The starting design was a 65-residue minibinder against the PTS EIIA type-1 domain of the glucose-specific PTS system EIICBA component from Geobacillus stearothermophilus.

Target sequence: DQVFSQKMMGDGFAVMPTDGTVVSPVDGKIINVFPTKHAIGIQSAGGHEILIHVGIDTVKLNGQGFEALVKEGDEVKKGQPILRVDLDYVKQNAPSIVTPVIFTN

Starting binder: SAILVGMNIKEALELVLGSVERFAEKYEELEIEMLIRAAKKNGPKTREIAEKLERILAEVKRARQ

In silico complex, binder last:
Amino acid sequence: DQVFSQKMMGDGFAVMPTDGTVVSPVDGKIINVFPTKHAIGIQSAGGHEILIHVGIDTVKLNGQGFEALVKEGDEVKKGQPILRVDLDYVKQNAPSIVTPVIFTN
Amino acid sequence: SAILVGMNIKEALELVLGSVERFAEKYEELEIEMLIRAAKKNGPKTREIAEKLERILAEVKRARQ
Repeated sequence: DQVFSQKMMGDGFAVMPTDGTVVSPVDGKIINVFPTKHAIGIQSAGGHEILIHVGIDTVKLNGQGFEALVKEGDEVKKGQPILRVDLDYVKQNAPSIVTPVIFTN
Repeated sequence: SAILVGMNIKEALELVLGSVERFAEKYEELEIEMLIRAAKKNGPKTREIAEKLERILAEVKRARQ
């Protein structure tokens, strides 16, 4: 929810994923899928940029445990799956699955 | 499929800053720039985070020349 994402948590918040399917929080466009697939940038239809960074130190996993379901330039709808994460693998190989969601503008 | 964690923007940025500090070479410049924008947008609360990220970005750019 655009209002929820901006107003309740200021310009960001974090979630603890309970399953491995990450969805877009907004209607928008994929700005980039990080090469290691642990993070995705989205520009909302309202013009905000959102960074979803799955887990802590997960960049070190070099894409293992992550499957991108979208690519740069794709249009997405709120609730659309964008990333599949093997949560058990990530929990075992990184310090945390806590997932910062940050509004960058 | 997720539980909201009681965490403010400073705490969220600090978590990602830690990963960037430990693994700077694995981050694209665009990723670090996005984080700098977020930190600067949030004013004095996150100024130190922005300064640290700016130093890391400069180091990354230098190393990749």

The structures and outcomes described here were all computed, and remain plausible predictions untested by experiment.

The binder's short strand paired with a target strand, I3 and V5 making backbone hydrogen bonds to target M16 and A14. Its first helix laid L13 on target I102, V16 on target H53 and P100, and F23 on target D57, V59 and K60. In the following loop, Y27 hydrogen-bonded to target H53. The second helix covered target F34, L51 and T104, with salt bridges from R37 to target E49 and from K41 to target D11.

Each round was compared with the template, the best design up to that point. Residues belong to the binder unless marked as the target's.

## Round 1: I3M

In this model, I3M appeared to leave the binder no better or worse at binding the target. Methionine kept the strand's backbone hydrogen bond to target M16 but lost isoleucine's contact with target T18, suggesting that this side-chain contact mattered little. The template was unchanged.

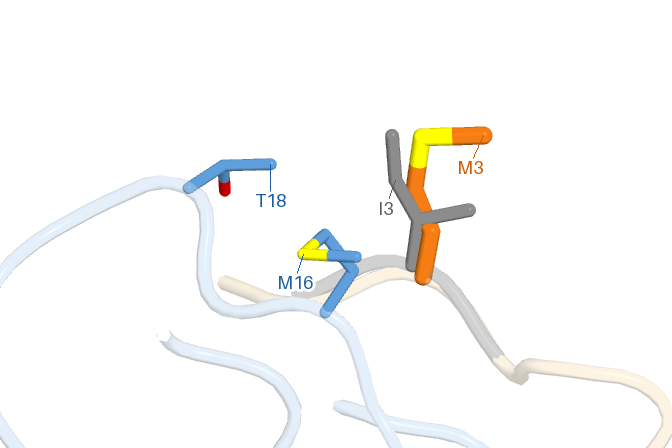
I3M beside target M16 and T18, with the old side chain gray, the new one orange and target residues blue. Each close-up shows one of several predicted models, with close polar atoms joined by dashes; the description keeps to bonds found in a majority of the models.

## Round 2: L13Y/K41L

Within the binder, the L13Y/K41L change sharply decreased predicted affinity. In the first helix, tyrosine still lay against target I102. In the second, leucine touched target T104 but gave up lysine's salt bridge to target D11 and hydrogen bond to the backbone of target N105. Either the bulkier ring or the lost polar contacts could have been responsible, and both substitutions were dropped.

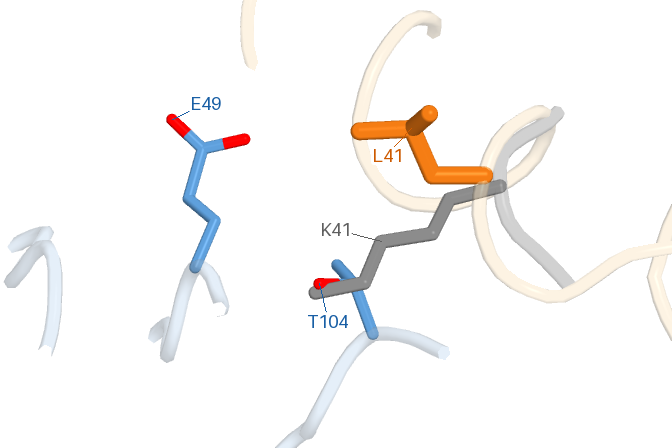
K41L near target E49 and T104, with the old binder laid onto the new pose.

## Round 3: E31I

E31I probably made no difference to predicted binding. This second-helix position kept its contact with target F34 and added target L51, both suitable partners for a nonpolar side chain. Elsewhere, K41 lost its salt bridge to target D11. The extra packing brought no net gain, and the template stayed.

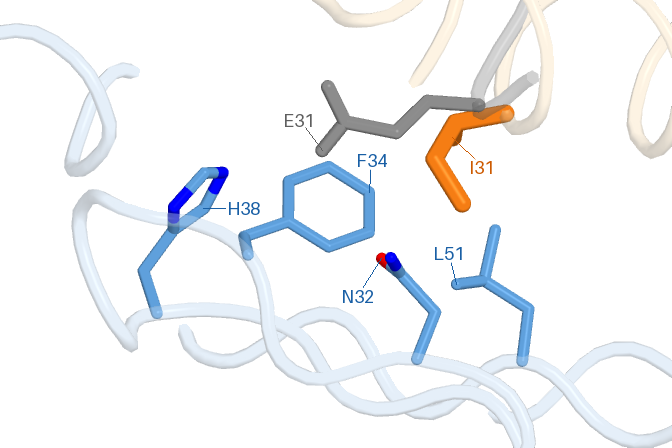
E31I among target N32, F34, H38 and L51.

## Round 4: F23N/E31W

In this model, F23N/E31W appeared to leave the binder worse at binding. Asparagine in the first helix replaced packing against target D57 with a hydrogen bond, while S19 lost its bond to that side chain. Tryptophan hydrogen-bonded to target N32 and spread across target F34, A39, I40 and L51. The large ring may have fitted poorly despite its reach, but neither substitution was isolated, and neither was kept.

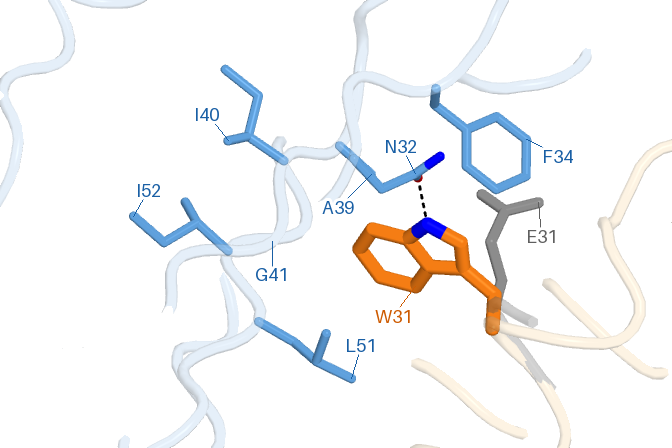
E31W with target residues including N32, F34, A39, I40 and L51.

## Round 5: S1Y/Y27F

The S1Y/Y27F change decreased the binder's predicted affinity. At the N-terminus, tyrosine kept the backbone bonding to target T18 and extended it to target D19. Phenylalanine stayed against target V59 but lacked the hydroxyl that had bonded to target H53. That loss was a plausible cause, although S1Y could also have contributed. The pair was set aside.

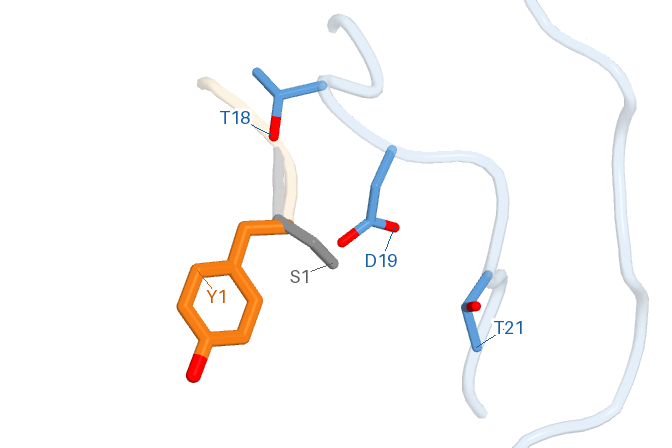
S1Y beside target T18, D19 and T21.

## Round 6: G6T

G6T probably improved binding, as modelled. Neither glycine nor threonine made lasting contact with the target from this loop just after the strand. Elsewhere, M7 reached target F13 and E31 hydrogen-bonded to target H38, while I9 left target I102 and K41 lost its salt bridge to target D11. Threonine allows fewer backbone conformations than glycine, so it may have helped indirectly by steadying the loop. This design became the template.

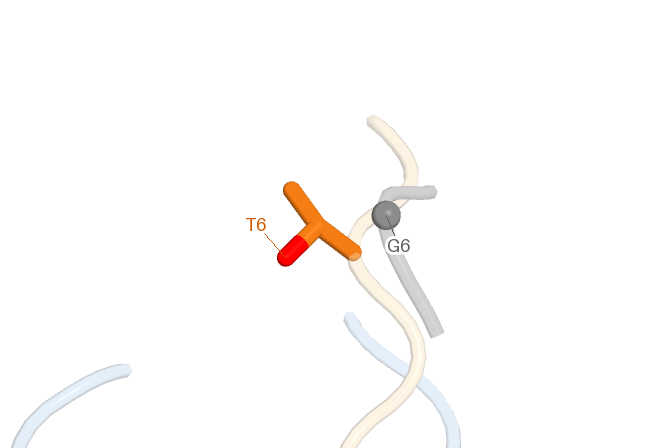
G6T, with no target residue close enough to be drawn.

## Round 7: E28M/R37H

In this model, E28M/R37H appeared to weaken binding. In the loop before the second helix, methionine kept target P35 but lost target F34. Within that helix, the shorter and mostly neutral histidine only grazed target E49 and T104, where arginine had formed a salt bridge to target E49. Losing that charge pair was a reasonable but unisolated explanation. The G6T template stood.

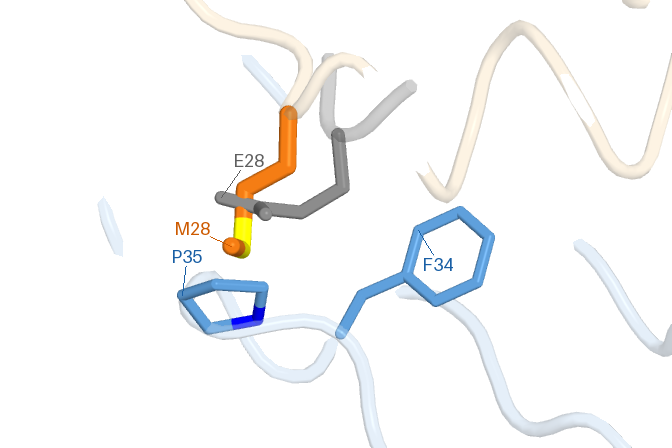
E28M beside target F34 and P35.

## Round 8: L13R

Within the binder, the L13R change greatly decreased predicted affinity. Leucine had rested on target I102; with arginine, the binder could not be placed reliably, so no new contacts could be read. A long, charged side chain was presumably ill suited to this hydrophobic spot. The substitution was discarded.

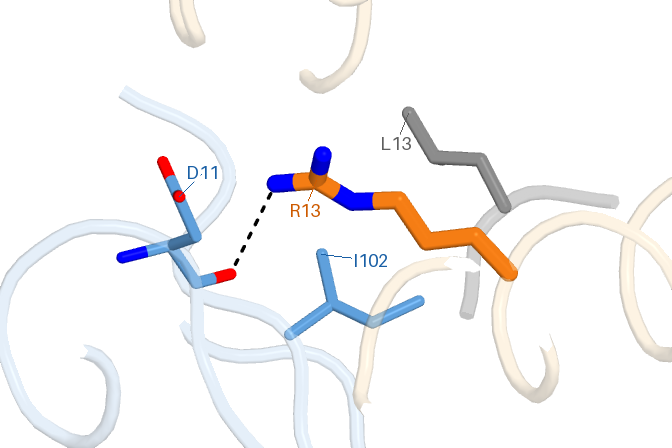
L13R with target D11 and I102.

## Round 9: V5L/E31Y

V5L/E31Y probably impaired binding in the model. Leucine preserved valine's strand contacts and also reached target V98. Tyrosine stayed on target F34 and L51 but exchanged the hydrogen bond to target H38 for bonds to the backbone of target N32 and V33. As in round 4, an aromatic residue at position 31 accompanied a setback, though again its partner substitution could have been at fault. Neither was carried forward.

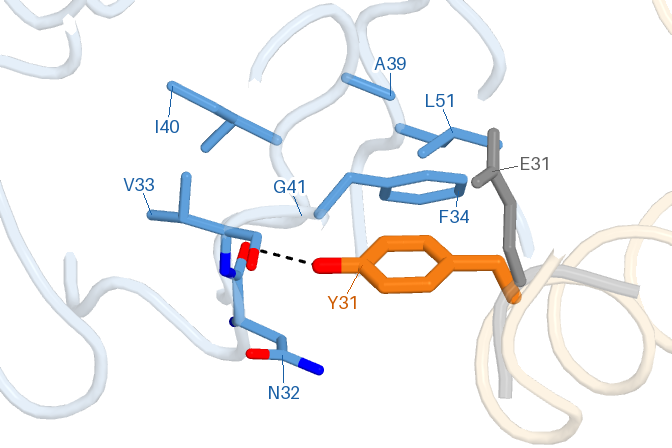
E31Y with target residues including N32, V33, F34 and L51.

## Round 10: E28I

In this model, E28I appeared to leave binding about where it was. Isoleucine lay against target F34 and P35 just as glutamate had, which suggested that this loop position did not need a negative charge. The template kept E28.

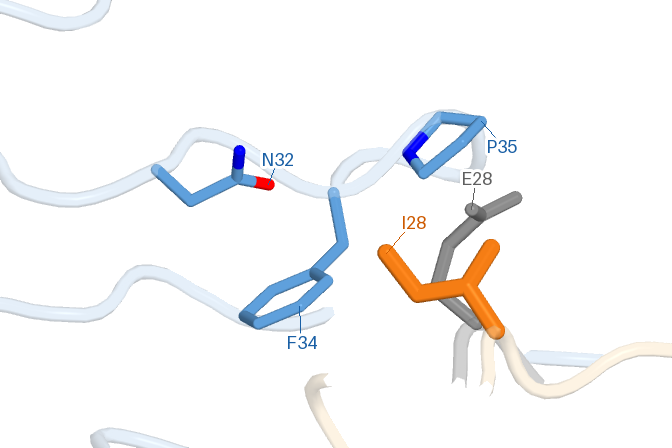
E28I near target N32, F34 and P35.

## Round 11: Y27W/A38E

The Y27W/A38E change caused a large drop in the binder's predicted affinity. Tryptophan contacted target F34, H53 and V59 but lost tyrosine's hydrogen bond to target H53. In the second helix, glutamate kept alanine's contact with target T104 and added target I102, but brought a negative charge close to target E49. Repulsion, the missing bond or both may have done the damage, and the pair was rejected.

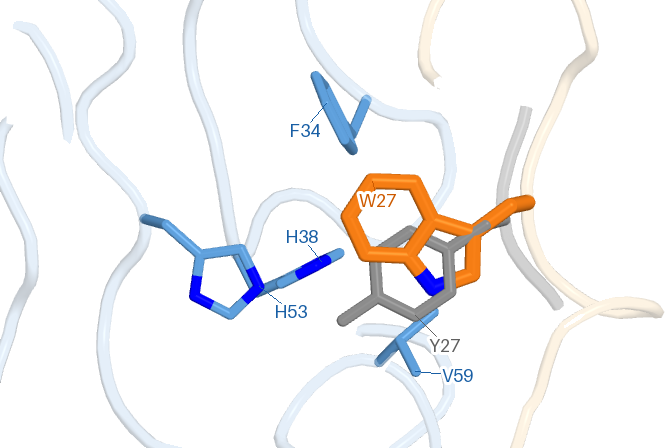
Y27W among target F34, H38, H53 and V59.

## Round 12: E31M

E31M probably had no effect on predicted binding. Methionine retained target F34 and L51, added target A39 and gave up the hydrogen bond to target H38. Together with E31I, this suggested that a nonpolar side chain of moderate size could stand in for glutamate. The template did not change.

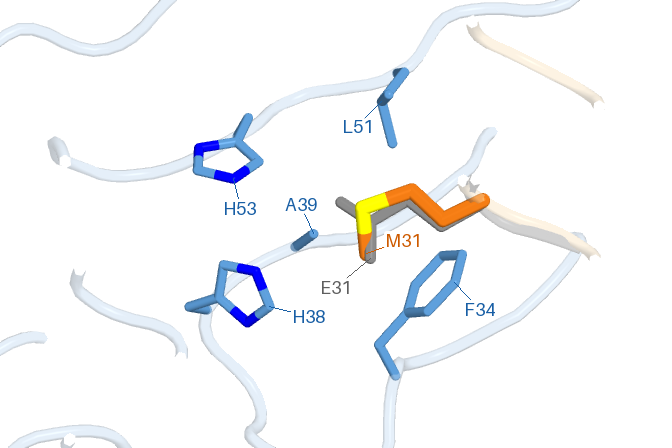
E31M among target F34, H38, A39, L51 and H53.

## Round 13: I3T/F23N

In this model, I3T/F23N appeared to leave the binder better at binding the target. Threonine, which suits strands, kept the backbone bond to target M16 without touching target T18. Asparagine again hydrogen-bonded to the side chain of target D57 as S19 let go of it, and stayed on target V59 while losing target K60.

Neither substitution could be credited alone. However, F23N was evidently compatible with a gain, making E31W the likelier problem in round 4. Both I3T and F23N joined the template.

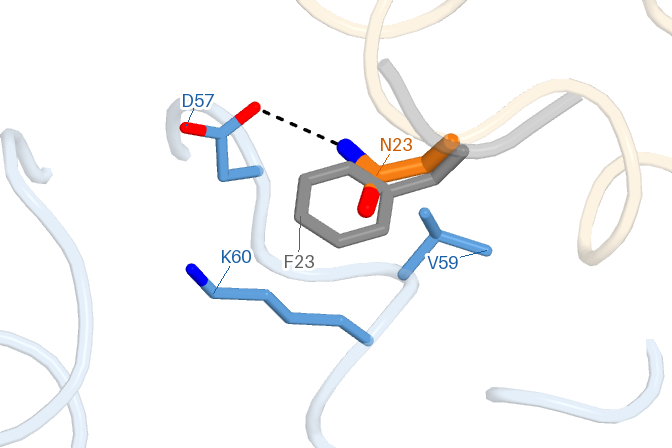
F23N beside target D57, V59 and K60.

## Round 14: L30V/K61R

Within the binder, the L30V/K61R change slightly increased predicted affinity. Valine in the second helix touched target F34 as leucine had, and position 61 in the third helix had no stable target contact before or after. The contacts did not explain this small gain. Both substitutions were carried forward.

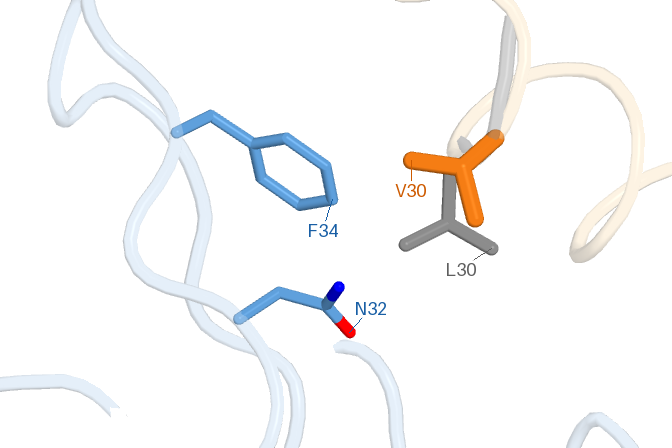
L30V near target N32 and F34.

## Round 15: K41L

K41L probably made no difference to modelled binding, and was not kept. Leucine remained against target F103 and N105 but lost target T104. This pointed to L13Y as the main liability in round 2, with a caveat: the lysine replaced then had a salt bridge to target D11, which this template already lacked.

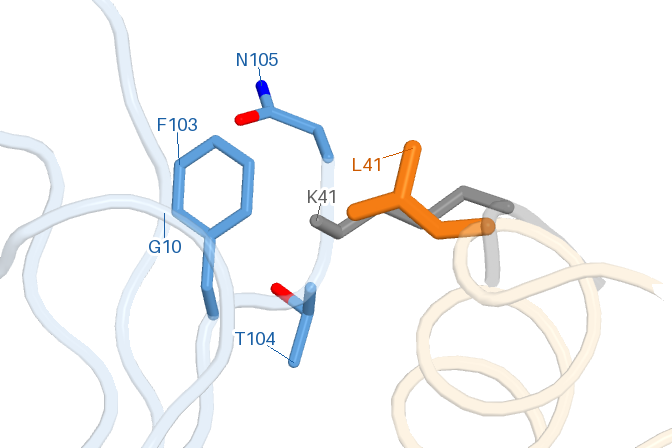
K41L among target G10, F103, T104 and N105.

## The resulting design

The best design came from round 14 and carried I3T/G6T/F23N/L30V/K61R. It was predicted to bind far better than the starting design, with a confidently modelled interface.

Final binder: SATLVTMNIKEALELVLGSVERNAEKYEEVEIEMLIRAAKKNGPKTREIAEKLERILAEVRRARQ

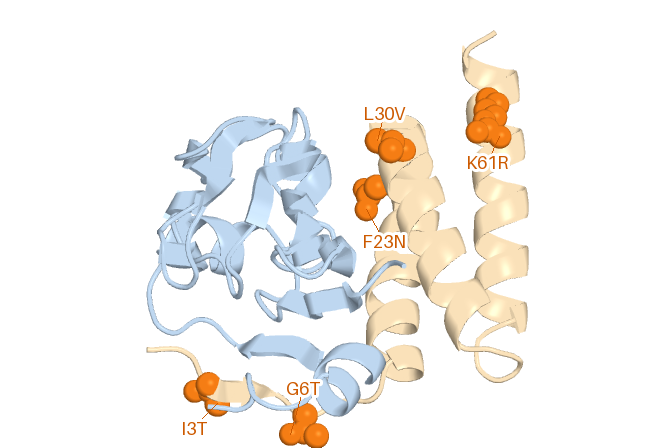
The final complex, with the target pale blue, the binder pale orange and side chains that differ from the start as orange spheres.

## What this target wants

The predictions favored a binder strand paired through positions 3 and 5 with target M16 and A14, followed by threonine rather than glycine at position 6. They favored leucine at 13 against target I102, with arginine clearly harmful and tyrosine suspect. Further nonpolar contacts, from V16 to target P100 and from M34 and L35 to target L51, were present at start and finish but never tested.

The preferred polar contacts were Y27's hydroxyl to target H53, R37's positive charge by target E49 and N23's amide to target D57, although the evidence for each came from paired substitutions. Positions 3, 28, 31 and 41 tolerated some variation, and extra packing alone did not reliably help. The predictions argued against charge at position 13 and, less certainly, against large aromatics at 31 or an acidic residue at 38, where the small alanine avoided repelling target E49.